# Fitting a Minibinder to HxlR

A tryptophan in a loop marks the site addressed here on the HTH-type transcriptional activator HxlR from Actinomycetes.

Target sequence: MAHQTVRHPGLPDDPRARVTEPAPDCPVEIALAALHGRWTTLVVRELLQGDRSFSELRAALPVLSDKVLTDRLARLAEAGVVARERTPGWPPRVRYSLTPRGRGLGPVLQALWDWGAQAASS

Starting 86-residue minibinder: QSIEEKVEEFLDDMDEIASQVGSEEAVAETSEDYISILLEGRREGYISLEELIRIFRRAMKKKEGRMNKYAREVFERVLEALERAQ

The two are predicted to dock like this:
């Protein structure tokens, strides 16, 4: 118990990852919270292609209201997924990009897509 | 892209950021940041104060009725400071 090799962290066969109820500090719960909301994954997918201004994000997701886009960017920033930076020059331009932690969501989104694509073939 | 178009885009971004403000203390801090940024444009010769105020008022009119309470307060504080600097 004091020392164990972990083969698949977060899977049921790992005693340190054994989870019997939801908890806010559970790594799976943290990931689900960061991606919560219908439009959130689409905003992340757009930023995986490169940094964007608010106007560019709006243009990429034209059905999405400004209020929802604003809310999603704020929540992603609070979760450490998105960075907001100002470019040099005057007036400064604001760009949204993925943090290194946020880029880690690329493989997560791919796995979600792969799993969901199996359902579409049934 | 003209300086006027760049300033208009900057004010759209300001509206988005100010809409996330959740307290009067944050309103004051956010307003001070934007005042400093905009007055730098005058000091560095990018735009006259008269033209900046004109663009600012037009942007506020376009956004009338669509800004939340804190964003409107930020815009009002910044405009007042620009007018006082004139």
């Amino acid at each position: 118990m004091a020392h164990q090799t972990v083969r698949h962290p977060g899977l049921p066969d790992d005693p340190r990852a054994r989870v019997t109820e939801p908890a806010p500090d559970c790594p799976v719960e943290i990931a689900l919270a960061a991606l919560h909301g219908r439009w959130t994954t689409l905003v992340v997918r757009e930023l995986l292609q490169g940094d964007r201004s608010f106007s560019e994000l709006r243009a990429a997701l034209p059905v999405l209201s400004d209020k929802v886009l604003t809310d999603r960017l704020a929540r992603l920033a609070e979760a450490g997924v998105v960075a907001r930076e100002r470019t040099p020059g005057w007036p400064p331009r604001v760009r949204y990009s993925l943090t290194p932690r946020g880029r880690g969501l690329g493989p997560v989104l791919q796995a979600l897509w792969d799993w969901g694509a199996q359902a579409a073939s049934s | 892209q003209s300086i006027e178009e760049k300033v208009e885009e900057f004010l759209d971004d300001m509206d988005e950021i100010a809409s996330q403000v959740g307290s009067e203390e944050a309103v004051a801090e956010t307003s001070e940041d934007y005042i400093s940024i905009l007055l730098e444009g005058r000091r560095e010769g990018y735009i006259s104060l008269e033209e900046l105020i004109r663009i600012f008022r037009r942007a506020m009119k376009k956004k009338e009725g669509r800004m939340n309470k804190y964003a409107r307060e930020v815009f009002e504080r910044v405009l007042e400071a620009l007018e006082r600097a004139q």

That tryptophan, the target's Trp90, meets binder residues Ile3, Val7, Ile37, Tyr46 and Ile47, while the binder's first helix extends toward target Phe54 and Thr70. All structures and binding changes here are computed, and none is confirmed by measurement. Each variant makes swaps in the parent sequence, meaning the best binder so far.

## 1. D13V and G41V

Q: Is D13V with G41V predicted to give a stronger binder, a weaker binder, or no change?

A: A much weaker binder. Asp13 in helix 1 rests against target Val94, and Gly41 in helix 2 grazes target Trp90. Valine may crowd that tryptophan, but the variant cannot be placed reliably, so the cause stays open.

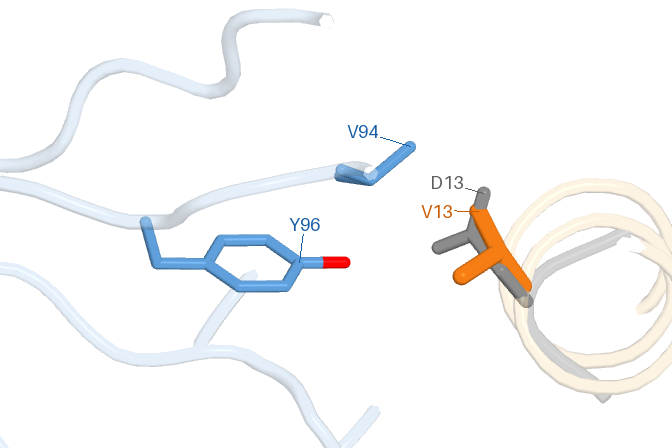
D13V overlaid on the earlier pose, with the old side chain gray, the new one orange, and target Val94 and Tyr96 blue. Each close-up shows one of several predicted models, with close polar atoms joined by dashes; the text counts only contacts that most of the models share.

## 2. K6E and Q20L

Q: Are K6E and Q20L tolerated without loss of predicted affinity?

A: Yes, and it even improves. In helix 1, Glu6 keeps lysine's contact with target Pro91. Leu20 retains glutamine's contact with target Thr70 and adds Ala74, so better nonpolar packing may contribute. Both swaps enter the parent sequence.

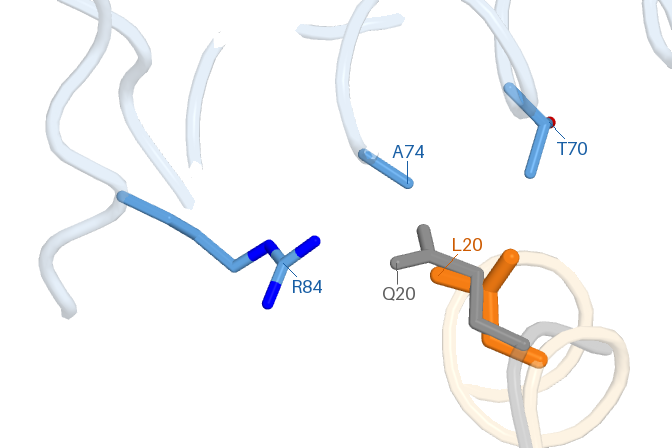
Q20L beside target Thr70, Ala74 and Arg84.

## 3. D12E and D13Q

Q: Should D12E with D13Q be considered a downgrade from the parent sequence?

A: Yes, a large predicted downgrade. Binder Asp12 has no steady partner, but Asp13 hydrogen-bonds to the backbone of target Val94. Longer side chains may disturb this arrangement, though no dependable bound structure emerges to check.

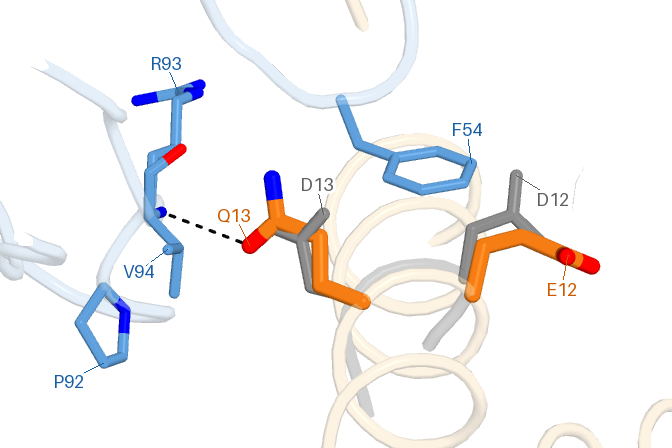
D13Q and D12E with target Phe54, Pro92, Arg93 and Val94.

## 4. I3M and E9W

Q: How would binding shift if the binder took on I3M and E9W?

A: It is predicted to weaken. Met3 touches target Trp90 as isoleucine does. Trp9 lies against target Ser55 and Arg93 but gives up Glu9's salt bridge to that arginine, possibly a poor trade in this pose.

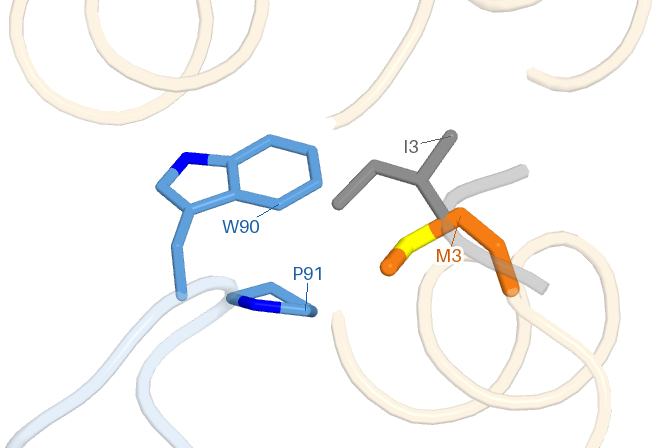
I3M near target Trp90 and Pro91.

## 5. D13Q and E16G

Q: Where does D13Q with E16G belong: stronger binder, weaker binder, or no change?

A: Stronger binder, by prediction. Position 13 leaves target Val94 for Phe54. Glu16 packs against target Phe54 and Thr70 and hydrogen-bonds to Tyr96, whereas Gly16 only skims the surface.

The pose shifts, and the salt bridge to target Arg93 passes from binder Glu9 to Glu6. Since D13Q also appears in variant 3, its value probably depends on context, with glycine perhaps making room for the helix to resettle. Both swaps carry forward.

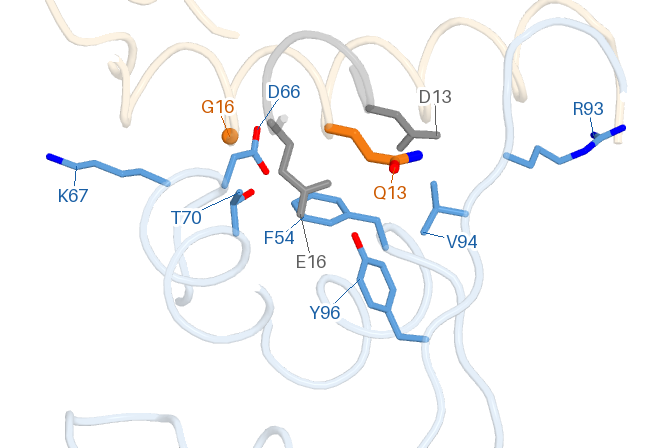
D13Q and E16G with target Phe54, Thr70, Val94 and Tyr96.

## 6. G16E and L20E

Q: Are G16E and L20E tolerated without loss of affinity?

A: No, predicted affinity falls sharply, and the variant finds no convincing placement. Binder Gly16 sits near target Asp66, and Leu20 covers target Lys67, Thr70 and Asp71. Two glutamates could bring both crowding and repulsion from those aspartates.

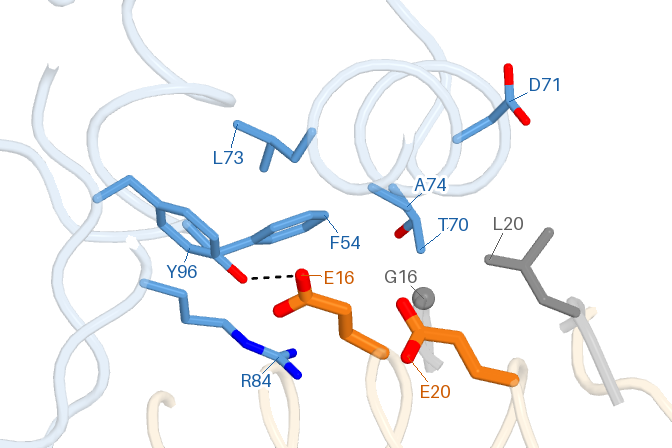
G16E and L20E with target Phe54, Thr70 and Asp71.

## 7. L20H and Y46F

Q: Does L20H with Y46F count as a downgrade?

A: Yes, a steep one in the predictions. His20 gains a hydrogen bond to target Asp71 but loses leucine's contact with Lys67. In the binder's loop, Phe46 still meets target Trp90. Poorer packing at position 20 is plausible, although neither swap is isolated.

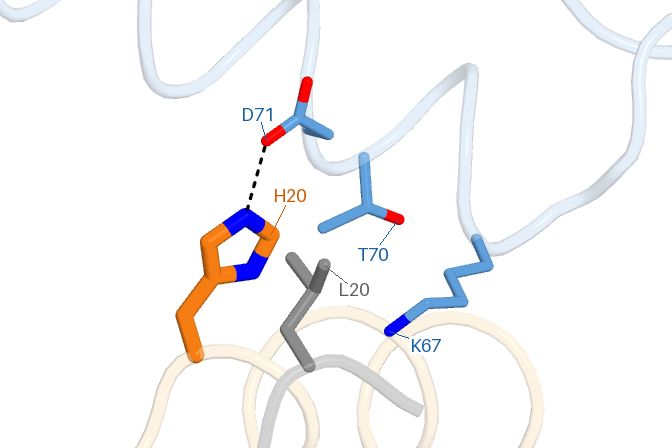
L20H facing target Lys67, Thr70 and Asp71.

## 8. L20Q and K69R

Q: How would binding respond to L20Q and K69R?

A: It is expected to weaken greatly. Of leucine's three target partners, Gln20 keeps only Asp71. Position 69 in helix 4 makes no lasting contact as either residue, which points toward the lost leucine.

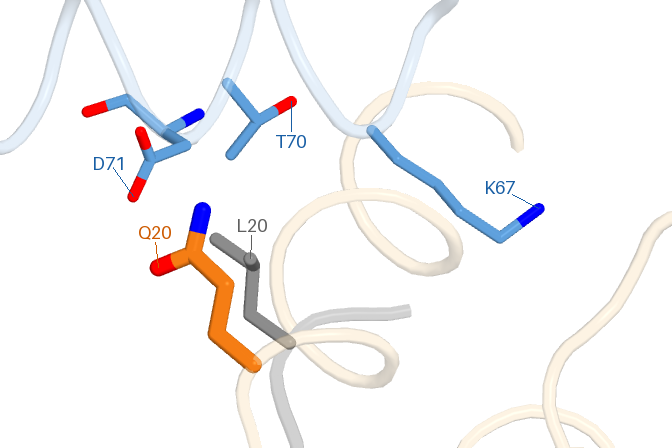
L20Q alongside target Lys67, Thr70 and Asp71.

## 9. Q13M and L20D

Q: Which bin fits Q13M with L20D: stronger, weaker, or unchanged?

A: Far weaker, as modelled. Met13 preserves the contact with target Phe54, but Asp20 merely brushes target Lys67. A short, charged side chain seems a poor substitute for leucine's broad surface. Binder Lys63 also loses its salt bridge to target Asp66.

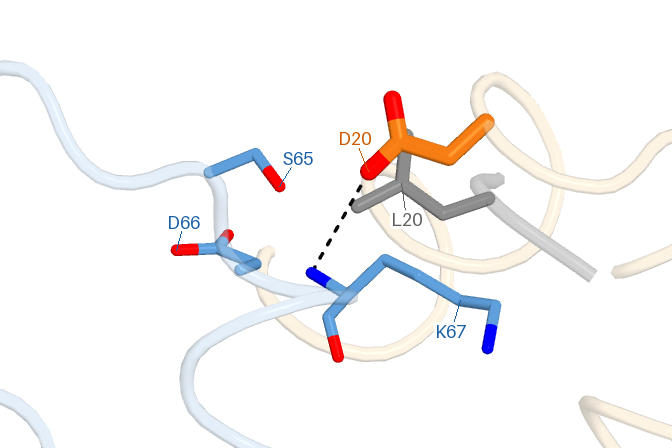
L20D near target Ser65, Asp66 and Lys67, with the old binder overlaid on the new pose.

## 10. E9D and Y46H

Q: Can the binder accept E9D and Y46H without losing affinity?

A: Yes, and computed affinity even rises. Glu9 simply touches target Ser55, while Asp9 hydrogen-bonds to that serine and to the backbone of both Phe54 and Ser55. The shorter side chain apparently positions its carboxylate better. His46 keeps tyrosine's contact with target Trp90 and may also contribute. Both join the parent sequence.

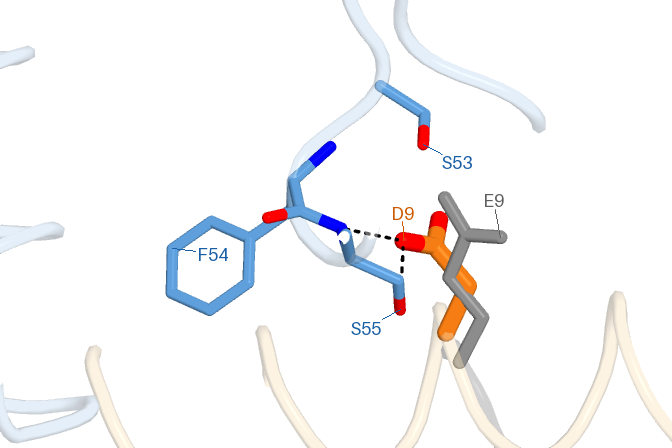
E9D beside target Ser53, Phe54 and Ser55.

## 11. E8D and I17D

Q: Is the variant with E8D and I17D a step down from the parent sequence?

A: Yes, a large predicted step down. Position 8 has no steady partner either way. Asp17 trades isoleucine's packing against target Thr70 for a salt bridge with Arg84. Other polar contacts form too, but binder Val7 leaves target Pro91 and Asp9 loses its bond to target Phe54, which may outweigh them.

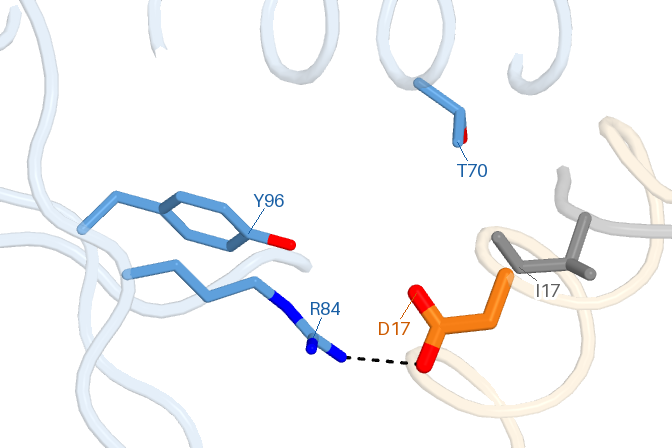
I17D with target Thr70, Arg84 and Tyr96.

## 12. D15L and I17D

Q: How would binding shift with D15L and I17D?

A: It is predicted to stay about level. Asp17 again exchanges target Thr70 for Arg84. Leu15 keeps Asp15's contact with target Asp66 while removing a pairing of like charges, perhaps offsetting losses such as Asp9's backbone bonds. Neither swap is kept.

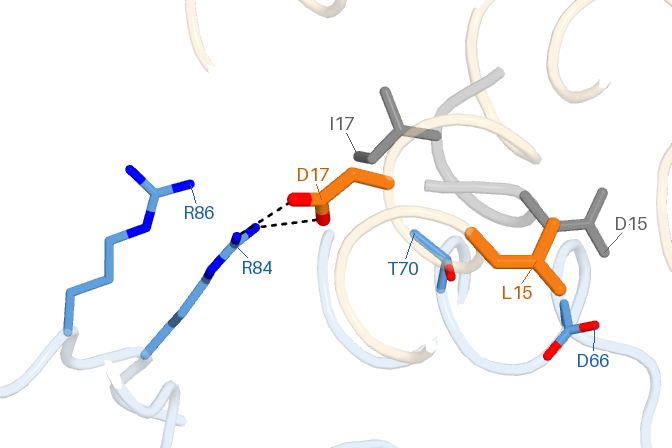
D15L and I17D with target Asp66, Thr70, Arg84 and Arg86.

## 13. D12Y and G16L

Q: Do D12Y and G16L make binding stronger, weaker, or no different?

A: Much weaker, by computation. Tyr12 hydrogen-bonds to target Asp66 but abandons Asp12's contacts with target Phe54 and Ser55. Leu16 presses against target Asp66 and Thr70, which glycine hardly reaches. Contacts also disappear at binder positions 6, 7 and 9, suggesting that the bulk displaces helix 1.

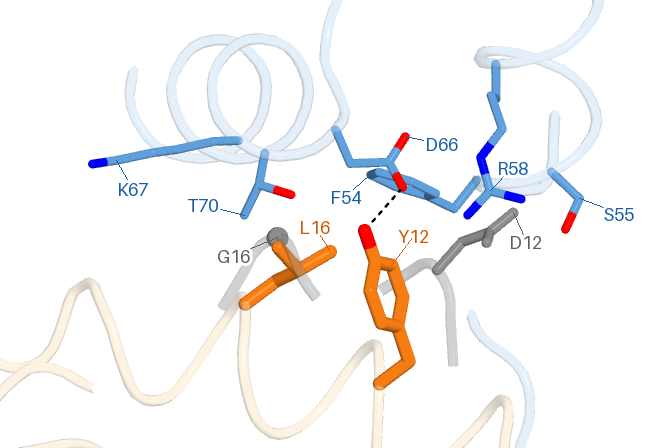
G16L and D12Y with target Phe54, Ser55, Asp66 and Thr70.

## 14. L38I and L52F

Q: Are L38I and L52F tolerated without loss of affinity?

A: No, much predicted affinity is lost. Position 38 in helix 2 stays at the fringe of target Trp90, while Phe52 in helix 3 turns a glancing contact into packing. Binder Ile3 and Val7 lose the tryptophan, and Ile37 loses its backbone hydrogen bond to it, as though the pocket were overfilled.

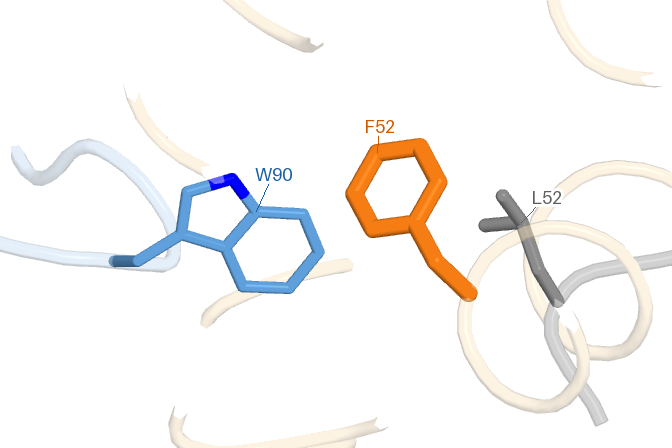
L52F beside target Trp90.

## 15. D33E and E50D

Q: Should D33E with E50D be called a downgrade?

A: No, essentially a lateral move in the predictions. These positions, in helices 2 and 3, keep their charge and have no steady target contact before or after. The parent sequence stays.

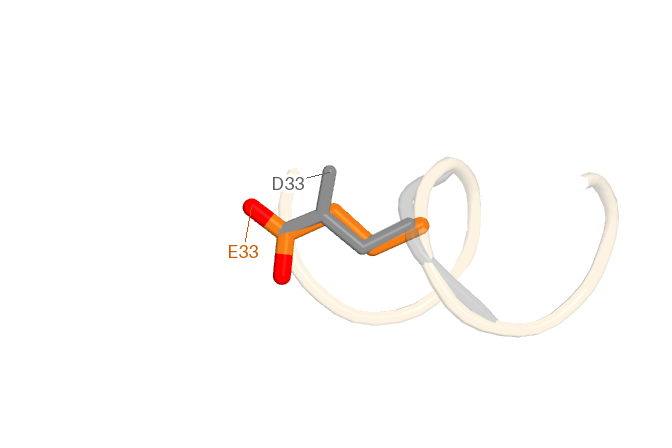
D33E, with no target residue close enough to draw.

## 16. D12I and S19N

Q: What would D12I and S19N do to binding?

A: They are expected to weaken it markedly. Ile12 touches target Phe54 and Arg58 but cannot supply aspartate's hydrogen bond to Ser55. Asn19 loosens serine's contact with target Lys67. Binder Asp9 also loses its bonds to the target backbone, so a disrupted polar network is a likely cause.

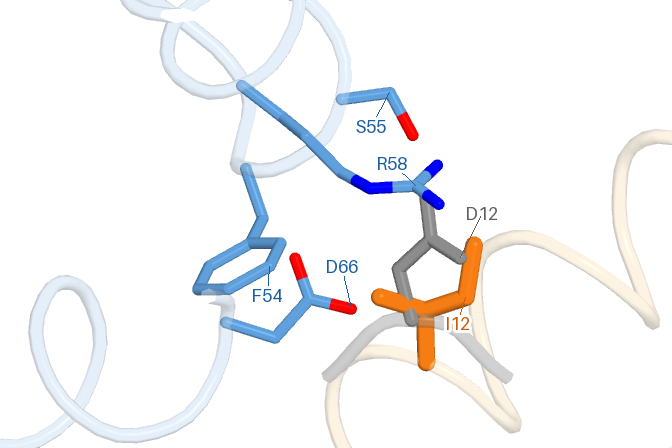
D12I with target Phe54, Ser55, Arg58 and Asp66.

## The resulting design

Variant 10 is the best overall, combining K6E, E9D, D13Q, E16G, Q20L and Y46H. It is predicted to be far better than the start, with a confidently modelled interface.

Final sequence: QSIEEEVEDFLDQMDGIASLVGSEEAVAETSEDYISILLEGRREGHISLEELIRIFRRAMKKKEGRMNKYAREVFERVLEALERAQ

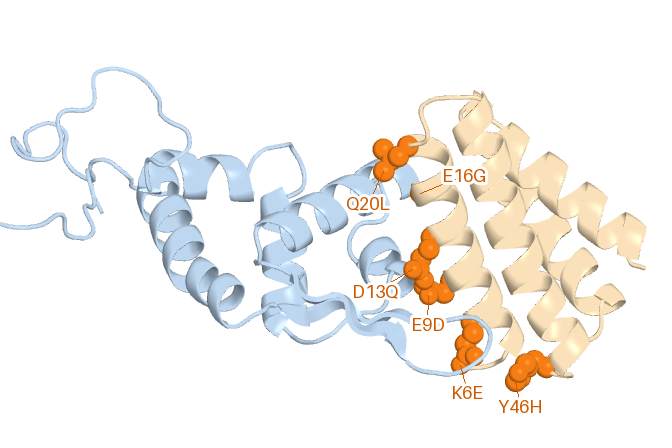
The final complex, with the target pale blue, the binder pale orange, and changed side chains as orange spheres.

## What the predictions favor

Around target Trp90, Pro91 and Pro92, the predictions favor a largely nonpolar pocket of binder Ile3, Val7, Phe10, Ile37 and Ile47, joined by His46. Along helix 1, they favor Glu6 pairing with target Arg93, short acids at 9 and 12 bonding to target Ser55, and Gln13 against target Phe54. Near target Thr70, they favor glycine at 16, isoleucine at 17 and leucine at 20.

Because the swaps come in pairs, individual preferences remain inferences. The predictions argue against polar replacements for Leu20, renewed bulk at 16, large or nonpolar residues at 12, and extra crowding around target Trp90.